# Designing a minibinder against glucosamine 6-phosphate N-acetyltransferase

Target enzyme: MNEEYLFDKSLLEKLDFQPAKNVFNPFISAGNPGKGLCVRPLSTGDYDKGFMELLGQLTDSGHPTKEEFLEKFKAMKECVNTYFVTVIEDLNTNKIIGAATLVVEHKFIHRCSKRGHLEDVVVNNTYRGKQLGKLIVVTVTLLAKQLGCYKMSLECKDKLIPFYVSLGYKLEPGNSNSMVQRFNVAPS

Starting binder, 64 residues: KTFVEASSDAFYVKIYEDDNGMPYADAKFDDDKMTDEDYKLLRKALLDYFGSKEDVEEFLNLMM

Folding the sequences together gives this model.
């Protein structure tokens, strides 16, 4: 099987977890996530490892075919330095049990800078006691920092604010309005 | 203002605001020491704050 990673695996191996050590008990990192676990980029083989089923915990995945998954994977990979989908694999079952997406926004402001945006955080709800939600979020936050992003931002339900605050995120009141315009994709 | 503060030998959780209304959360869990009674205490304290079991379980799924 010729598996391919969405991004260079070594980017995760370089992450310095020391600034985040106090959020874990016991201490874990992307390089030492717990017995039988592996933190790595999304791979072309992950459709068969239950990746879409895991995303179904967040929202309706739409039940894409493997071909649709691979087409999206290729499209994301072709966007240079933009999409960093990171997963946690249980090596004993060969299933994907956690995921988070970093989207790097390339900007002209702040001297041609970039910022990170956190998307699609999910952990298999039968894997409590292993700190996997904290692990995956800290991993992609440190990845954004390593990639030179000047900040990492996200949107969450009000009720998840304590979770992200516990990991060092801060609420920015007064400037955080979410505005939406929904489109109908069907031809008129 | 403190919205949640609960502890045992195995865990500590505090959700609060400072005087400027900025939210903070401190949480530590020792999974090896958590008993069924500890989980009941933790869930009860969080239910008062979150208002639904679904939101408590979503929070715990991410935190623990």

The site on the target includes a helix bearing K159, L160, I161, P162, F163, V165 and S166, flanked by loop residues K157, K170 and L171. Another loop, running from V121 to Q131, leads into a helix at G133 and K134.

All structures here are predicted, and every outcome is computed from them rather than measured. Each mutant carries one or more swaps in the binder and is compared with the template, the best design so far.

## Helix 1 and strand 3

The first mutant is F50→M, in helix 1, where the phenylalanine rests against target K159. The predicted verdict is an improved binder, and it becomes the template. Methionine keeps that contact, while binder D55 loses its salt bridge to K159. A flexible side chain may fit the lysine better, but the contacts do not explain the gain.

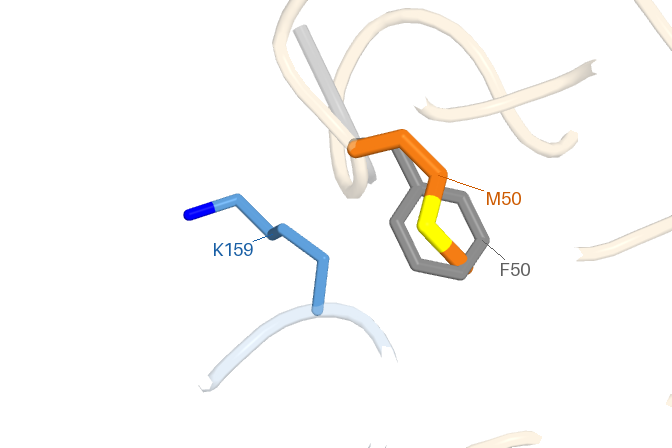
F50→M beside target K159, with the old side chain gray, the new one orange and target residues blue. Here and below, any dashes link polar atoms that lie close in one sampled model; the text counts only contacts that most of the models share.

Y24→V replaces a strand 3 tyrosine that grazes target V165. Binding is predicted to be essentially unaffected, so the template stays. Valine nestles against target V165 and S166, and binder A25 gains a backbone hydrogen bond to target P162. Lost contacts with target N25, L171 and P173 may offset this.

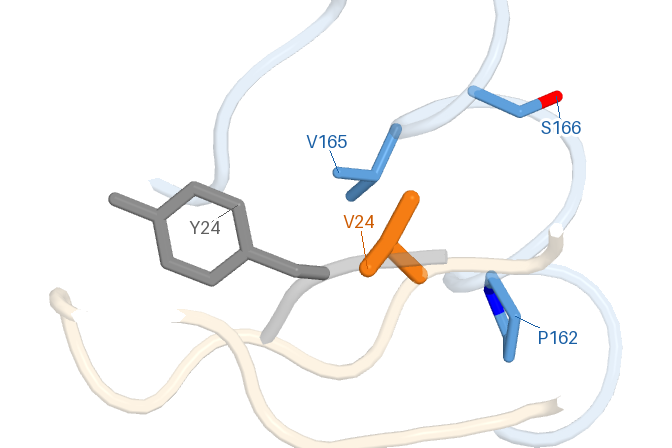
Y24→V with target P162, V165 and S166.

## Helix 2, the C-terminus and their surroundings

In D32→S + Y39→R + N61→A + M63→F, the first two positions have no lasting hold on the target, while N61 touches target N125 and M63 meets target F163. Modelled binding falls sharply. F63 reaches further, to target K134 and S166, but A61 only skims the loop. No single swap can be blamed.

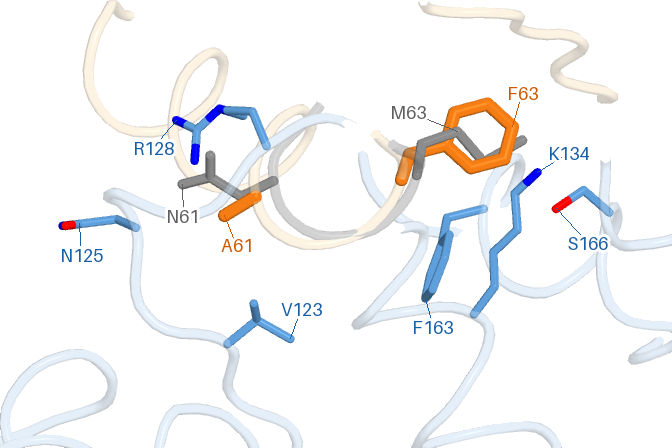
N61→A + M63→F with target N125, K134, F163 and S166.

R43→L + Y49→E + N61→Y changes an arginine near the like-charged target R128, a tyrosine against target P162, and the asparagine beside target N125. In silico, this looks like a major downgrade. The charge repulsion disappears and Y61 touches target V122, V123 and N125, but E49 leaves P162. Uncovering that nonpolar ring may contribute.

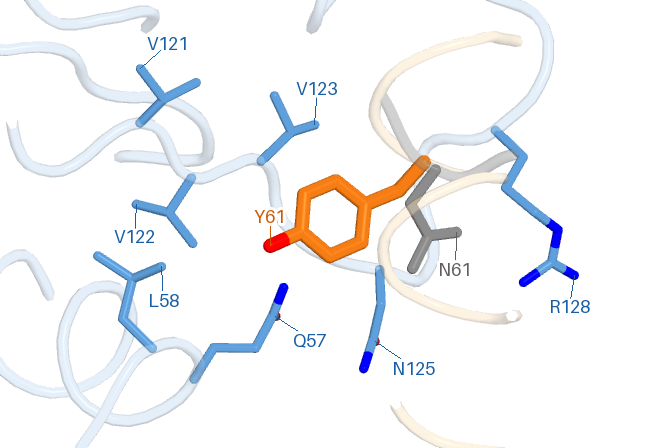
N61→Y with target V122, V123 and N125.

Next comes I15→D + P23→I + M50→Y + M64→F. On the target, I15 touches P162, P23 touches I161 and L171, and M50 touches K159; M64 lies against R128 and makes backbone hydrogen bonds to G129 and Q131. The complex is predicted to be far looser, and the binder cannot be placed reliably. A charge beside P162 is one plausible cause.

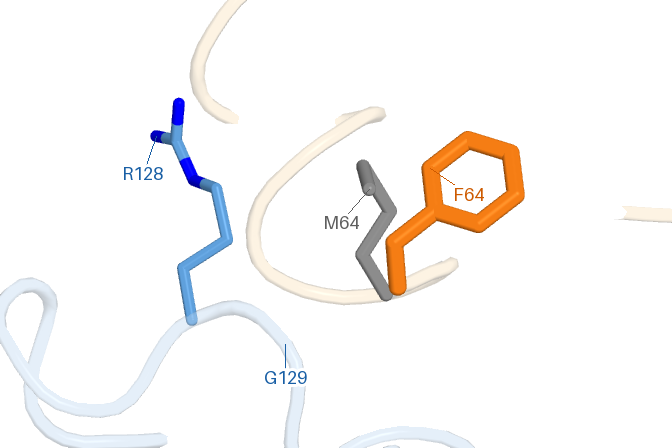
M64→F with target R128 and G129.

K28→N alters a strand 3 lysine that brushes target N25. The computed verdict is an impaired binder. Asparagine forms a hydrogen bond to N25, but binder F29 loses its backbone bond to the same residue, perhaps an unfavorable exchange.

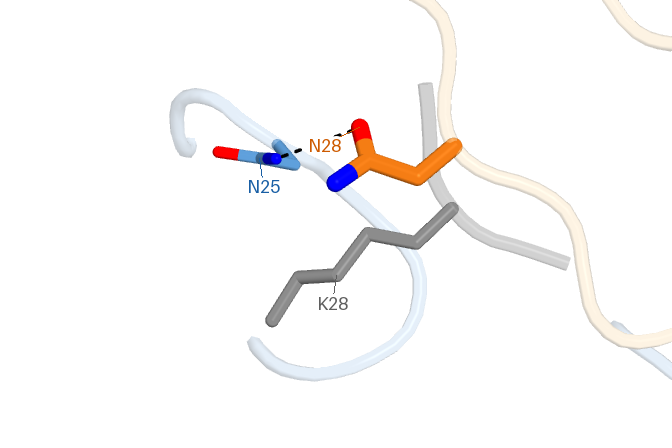
K28→N with target N25.

M22→N + N61→A + M64→Q changes the methionine lying on target L171 and P173, along with the binder's contacts to target N125 and R128. Interaction is predicted to be strongly disfavored. A61 and Q64 still meet the loop, whereas N22 loses its grip, possibly because it is too short.

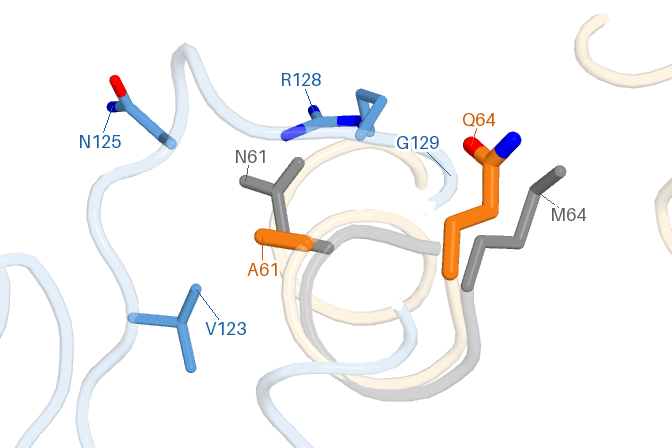
N61→A + M64→Q with target N125, R128 and G129.

R43→A + N61→E + M63→I + M64→A involves residues facing target R128, N125, F163 and R128 again, respectively. Per the model, binding drops steeply. A64 keeps the backbone bonds but no longer leans on R128, and contacts with target N25, L171 and P173 vanish. Again, removing the repulsion at position 43 does not rescue the mutant.

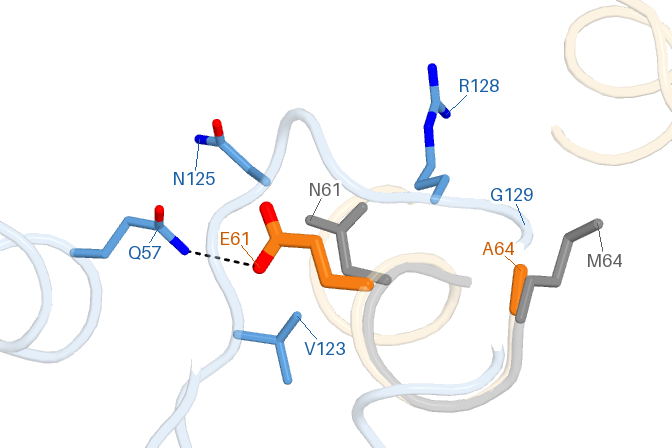
N61→E + M64→A with target V123, N125 and R128.

E57→V replaces a helix 2 glutamate that holds target R128 through a salt bridge and a backbone hydrogen bond. Computationally, this is a large downgrade. Valine scarcely reaches the arginine, and strand 3 contacts rearrange too. Since this swap comes alone, it suggests that the charge pairing is an important anchor.

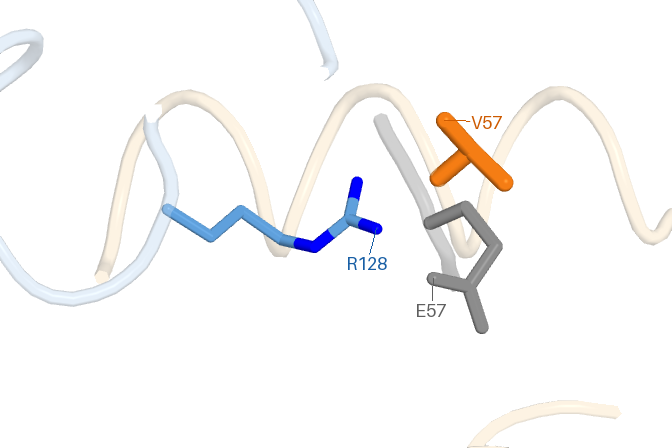
E57→V with target R128.

## The strands, their loops and the neighboring helices

In M22→Q + Y24→V + D31→Y, M22 starts against target L171 and P173, Y24 grazes target V165, and D31 touches target G129. The complex is predicted to be tighter, and all three swaps enter the template.

Q22 lies along target K170 and L171 and hydrogen-bonds to the L171 backbone, Y31 stays at G129, and the contacts seen with Y24→V return. That swap was neutral alone, so the gain probably needs at least one of its companions. Glutamine plausibly helps by offering an amide with more reach than asparagine.

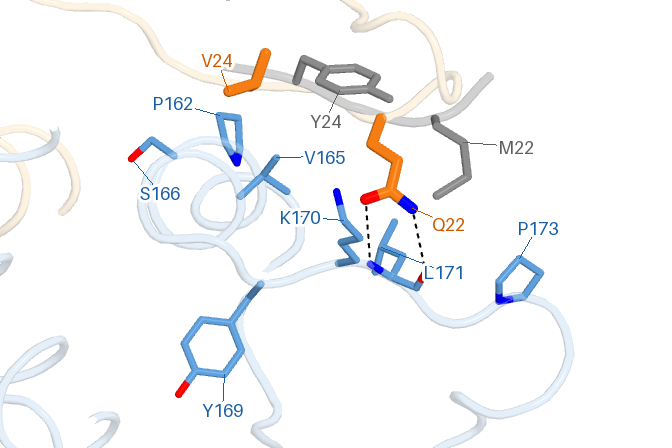
M22→Q + Y24→V with target V165, S166, K170 and L171.

K40→E reverses a charge in helix 1, at a position with no persistent target contact. The predicted verdict is an equivalent binder, and the template is unchanged. Glutamate finds no partner either, which likely explains the indifference.

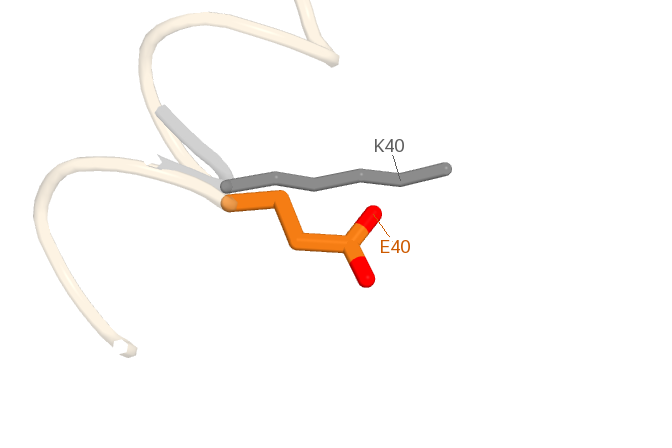
K40→E, with no target residue close enough to draw.

N20→I + Y49→K + F59→V changes a loop residue clear of the target, the tyrosine on target P162, and the phenylalanine against target L160 and F163. Binding is predicted to be heavily disfavored, and no dependable arrangement emerges. Losing both aromatic rings may leave this hydrophobic patch poorly covered.

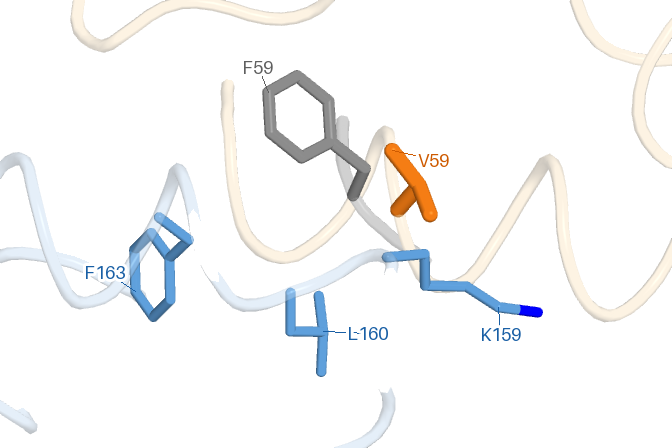
F59→V with target K159, L160 and F163.

In I15→Q + A25→Y + Y49→W + L60→F, the first three positions all touch target P162, with A25 also bonded to its backbone, while L60 skims target R128. Modelled binding moves far downward. The binder shifts: Q15 loses contact, Y25 meets target I161 and L171, and binder Q22 lets go of target K170 and L171. Crowding around P162 could be responsible.

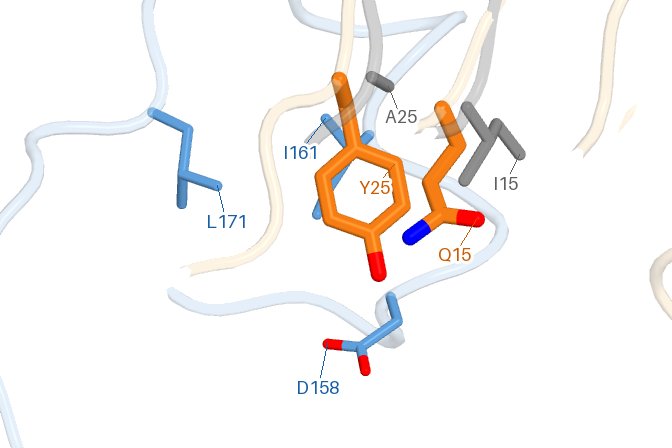
A25→Y + I15→Q with target D158, I161 and L171, the old binder laid onto the new pose.

D18→N + N20→E + Y39→M + K53→E changes one residue that brushes target V165 and three with no regular target contact. In silico it looks like an upgrade, and all four swaps are carried forward. E20 forms a salt bridge with target K170, while N18 and M39 make only glancing contacts and E53 makes none. The bridge is the likeliest explanation, though it is never tested alone.

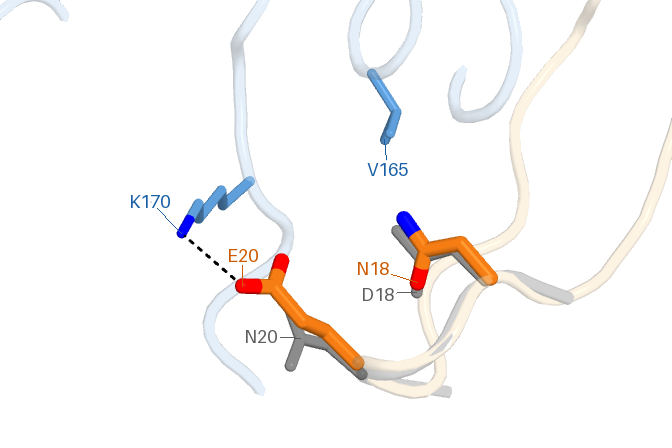
D18→N + N20→E with target V165 and K170.

## Strand 3 and the end of helix 2

P23→L + N61→A + M64→Q replaces the proline against target I161, the methionine against target R128, and an asparagine that now hydrogen-bonds to both R128 and the target V123 backbone. The predicted complex is much looser. L23 adds contact with target P162 and Q64 bonds to R128, but alanine cannot make the asparagine's bonds. The bridge to target K170 also disappears, so several losses may add up.

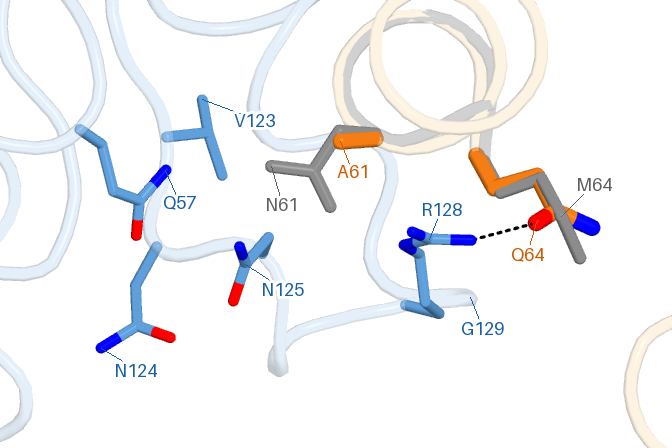
N61→A + M64→Q with target V123, N125 and R128.

A25→W enlarges the alanine that sits against target P162 and bonds to its backbone. The computed verdict is a severely impaired binder. Tryptophan still touches P162, but the hydrogen bond is gone, as are contacts with target S166 and L160 nearby. A bulky ring probably holds the strand away from the helix.

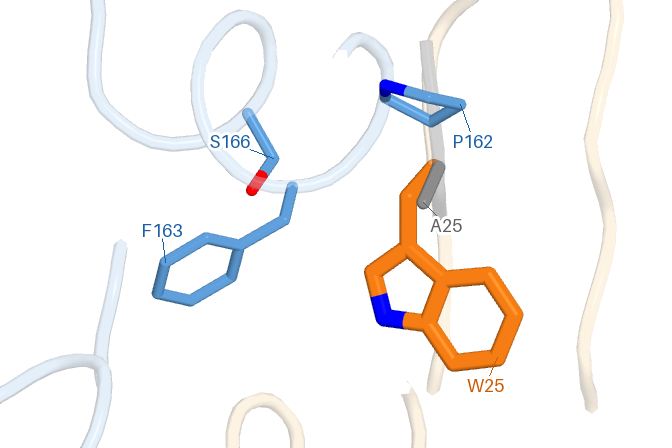
A25→W with target P162, F163 and S166.

A25→R + F59→Q + M63→I changes that alanine and two helix 2 residues that cover target F163. Interaction is predicted to be greatly disfavored, with no trustworthy placement of the binder. Crowding at position 25 and a polar group on the hydrophobic patch are both plausible reasons.

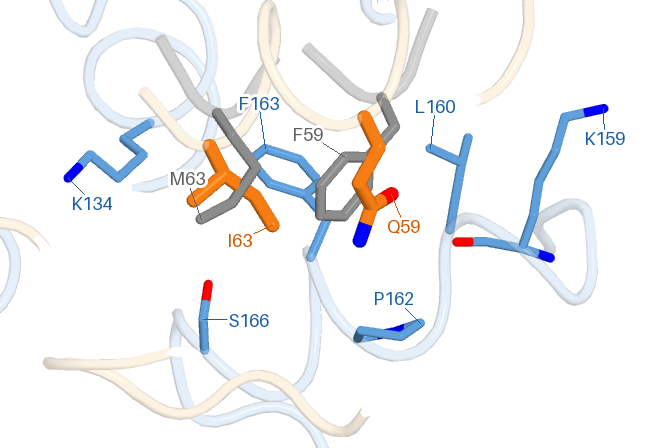
F59→Q + M63→I with target L160, P162 and F163.

M64→H replaces the terminal residue, which leans on target R128 and makes backbone hydrogen bonds to target G129, K130 and Q131. Per the model, binding moves downward. Histidine touches Q131 but gives up the bond to it and the contact with R128. Its rigid ring may fit the loop less well.

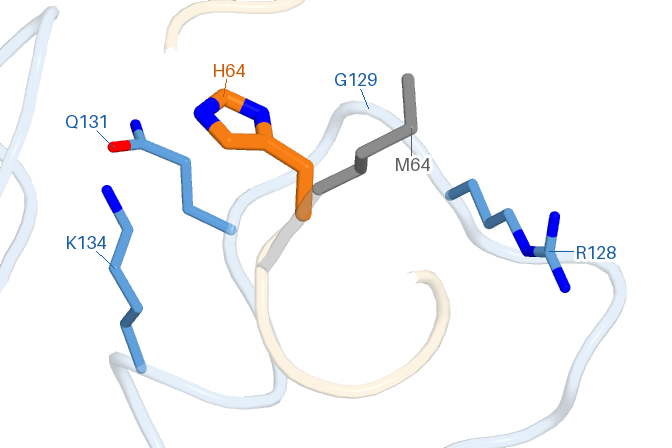
M64→H with target R128, G129 and Q131.

## The interface as a whole

The best design carries D18→N + N20→E + M22→Q + Y24→V + D31→Y + Y39→M + F50→M + K53→E. It is predicted to bind far better than the start, with a confidently modelled interface.

Final binder: KTFVEASSDAFYVKIYENDEGQPVADAKFDYDKMTDEDMKLLRKALLDYMGSEEDVEEFLNLMM

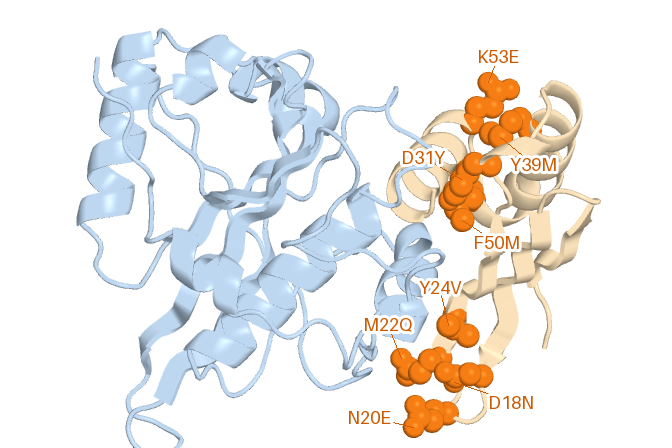
The final complex, with the target pale blue, the binder pale orange and side chains that differ from the start as orange spheres.

The predictions favor nonpolar cover for the target helix: binder I15 and Y49 at P162, binder F59, L62 and M63 at F163, and methionine at binder position 50 against K159. Alanine at binder position 25 appears to let the two backbones meet.

Around that patch, they favor polar partners. Binder E57 pairs with target R128, E20 with target K170, and D55 and E58 with target K157. Binder Q22 and N61 hydrogen-bond to the target's backbone, and M64 fits along its G129–Q131 loop.

The clearest things to avoid, judging by single swaps, are bulk at binder position 25 and loss of the glutamate at 57, followed by histidine at 64 and asparagine at 28. The predictions also argue against replacing binder N61 or putting polar side chains at 15, 49 or 59, although that evidence comes only from combined swaps.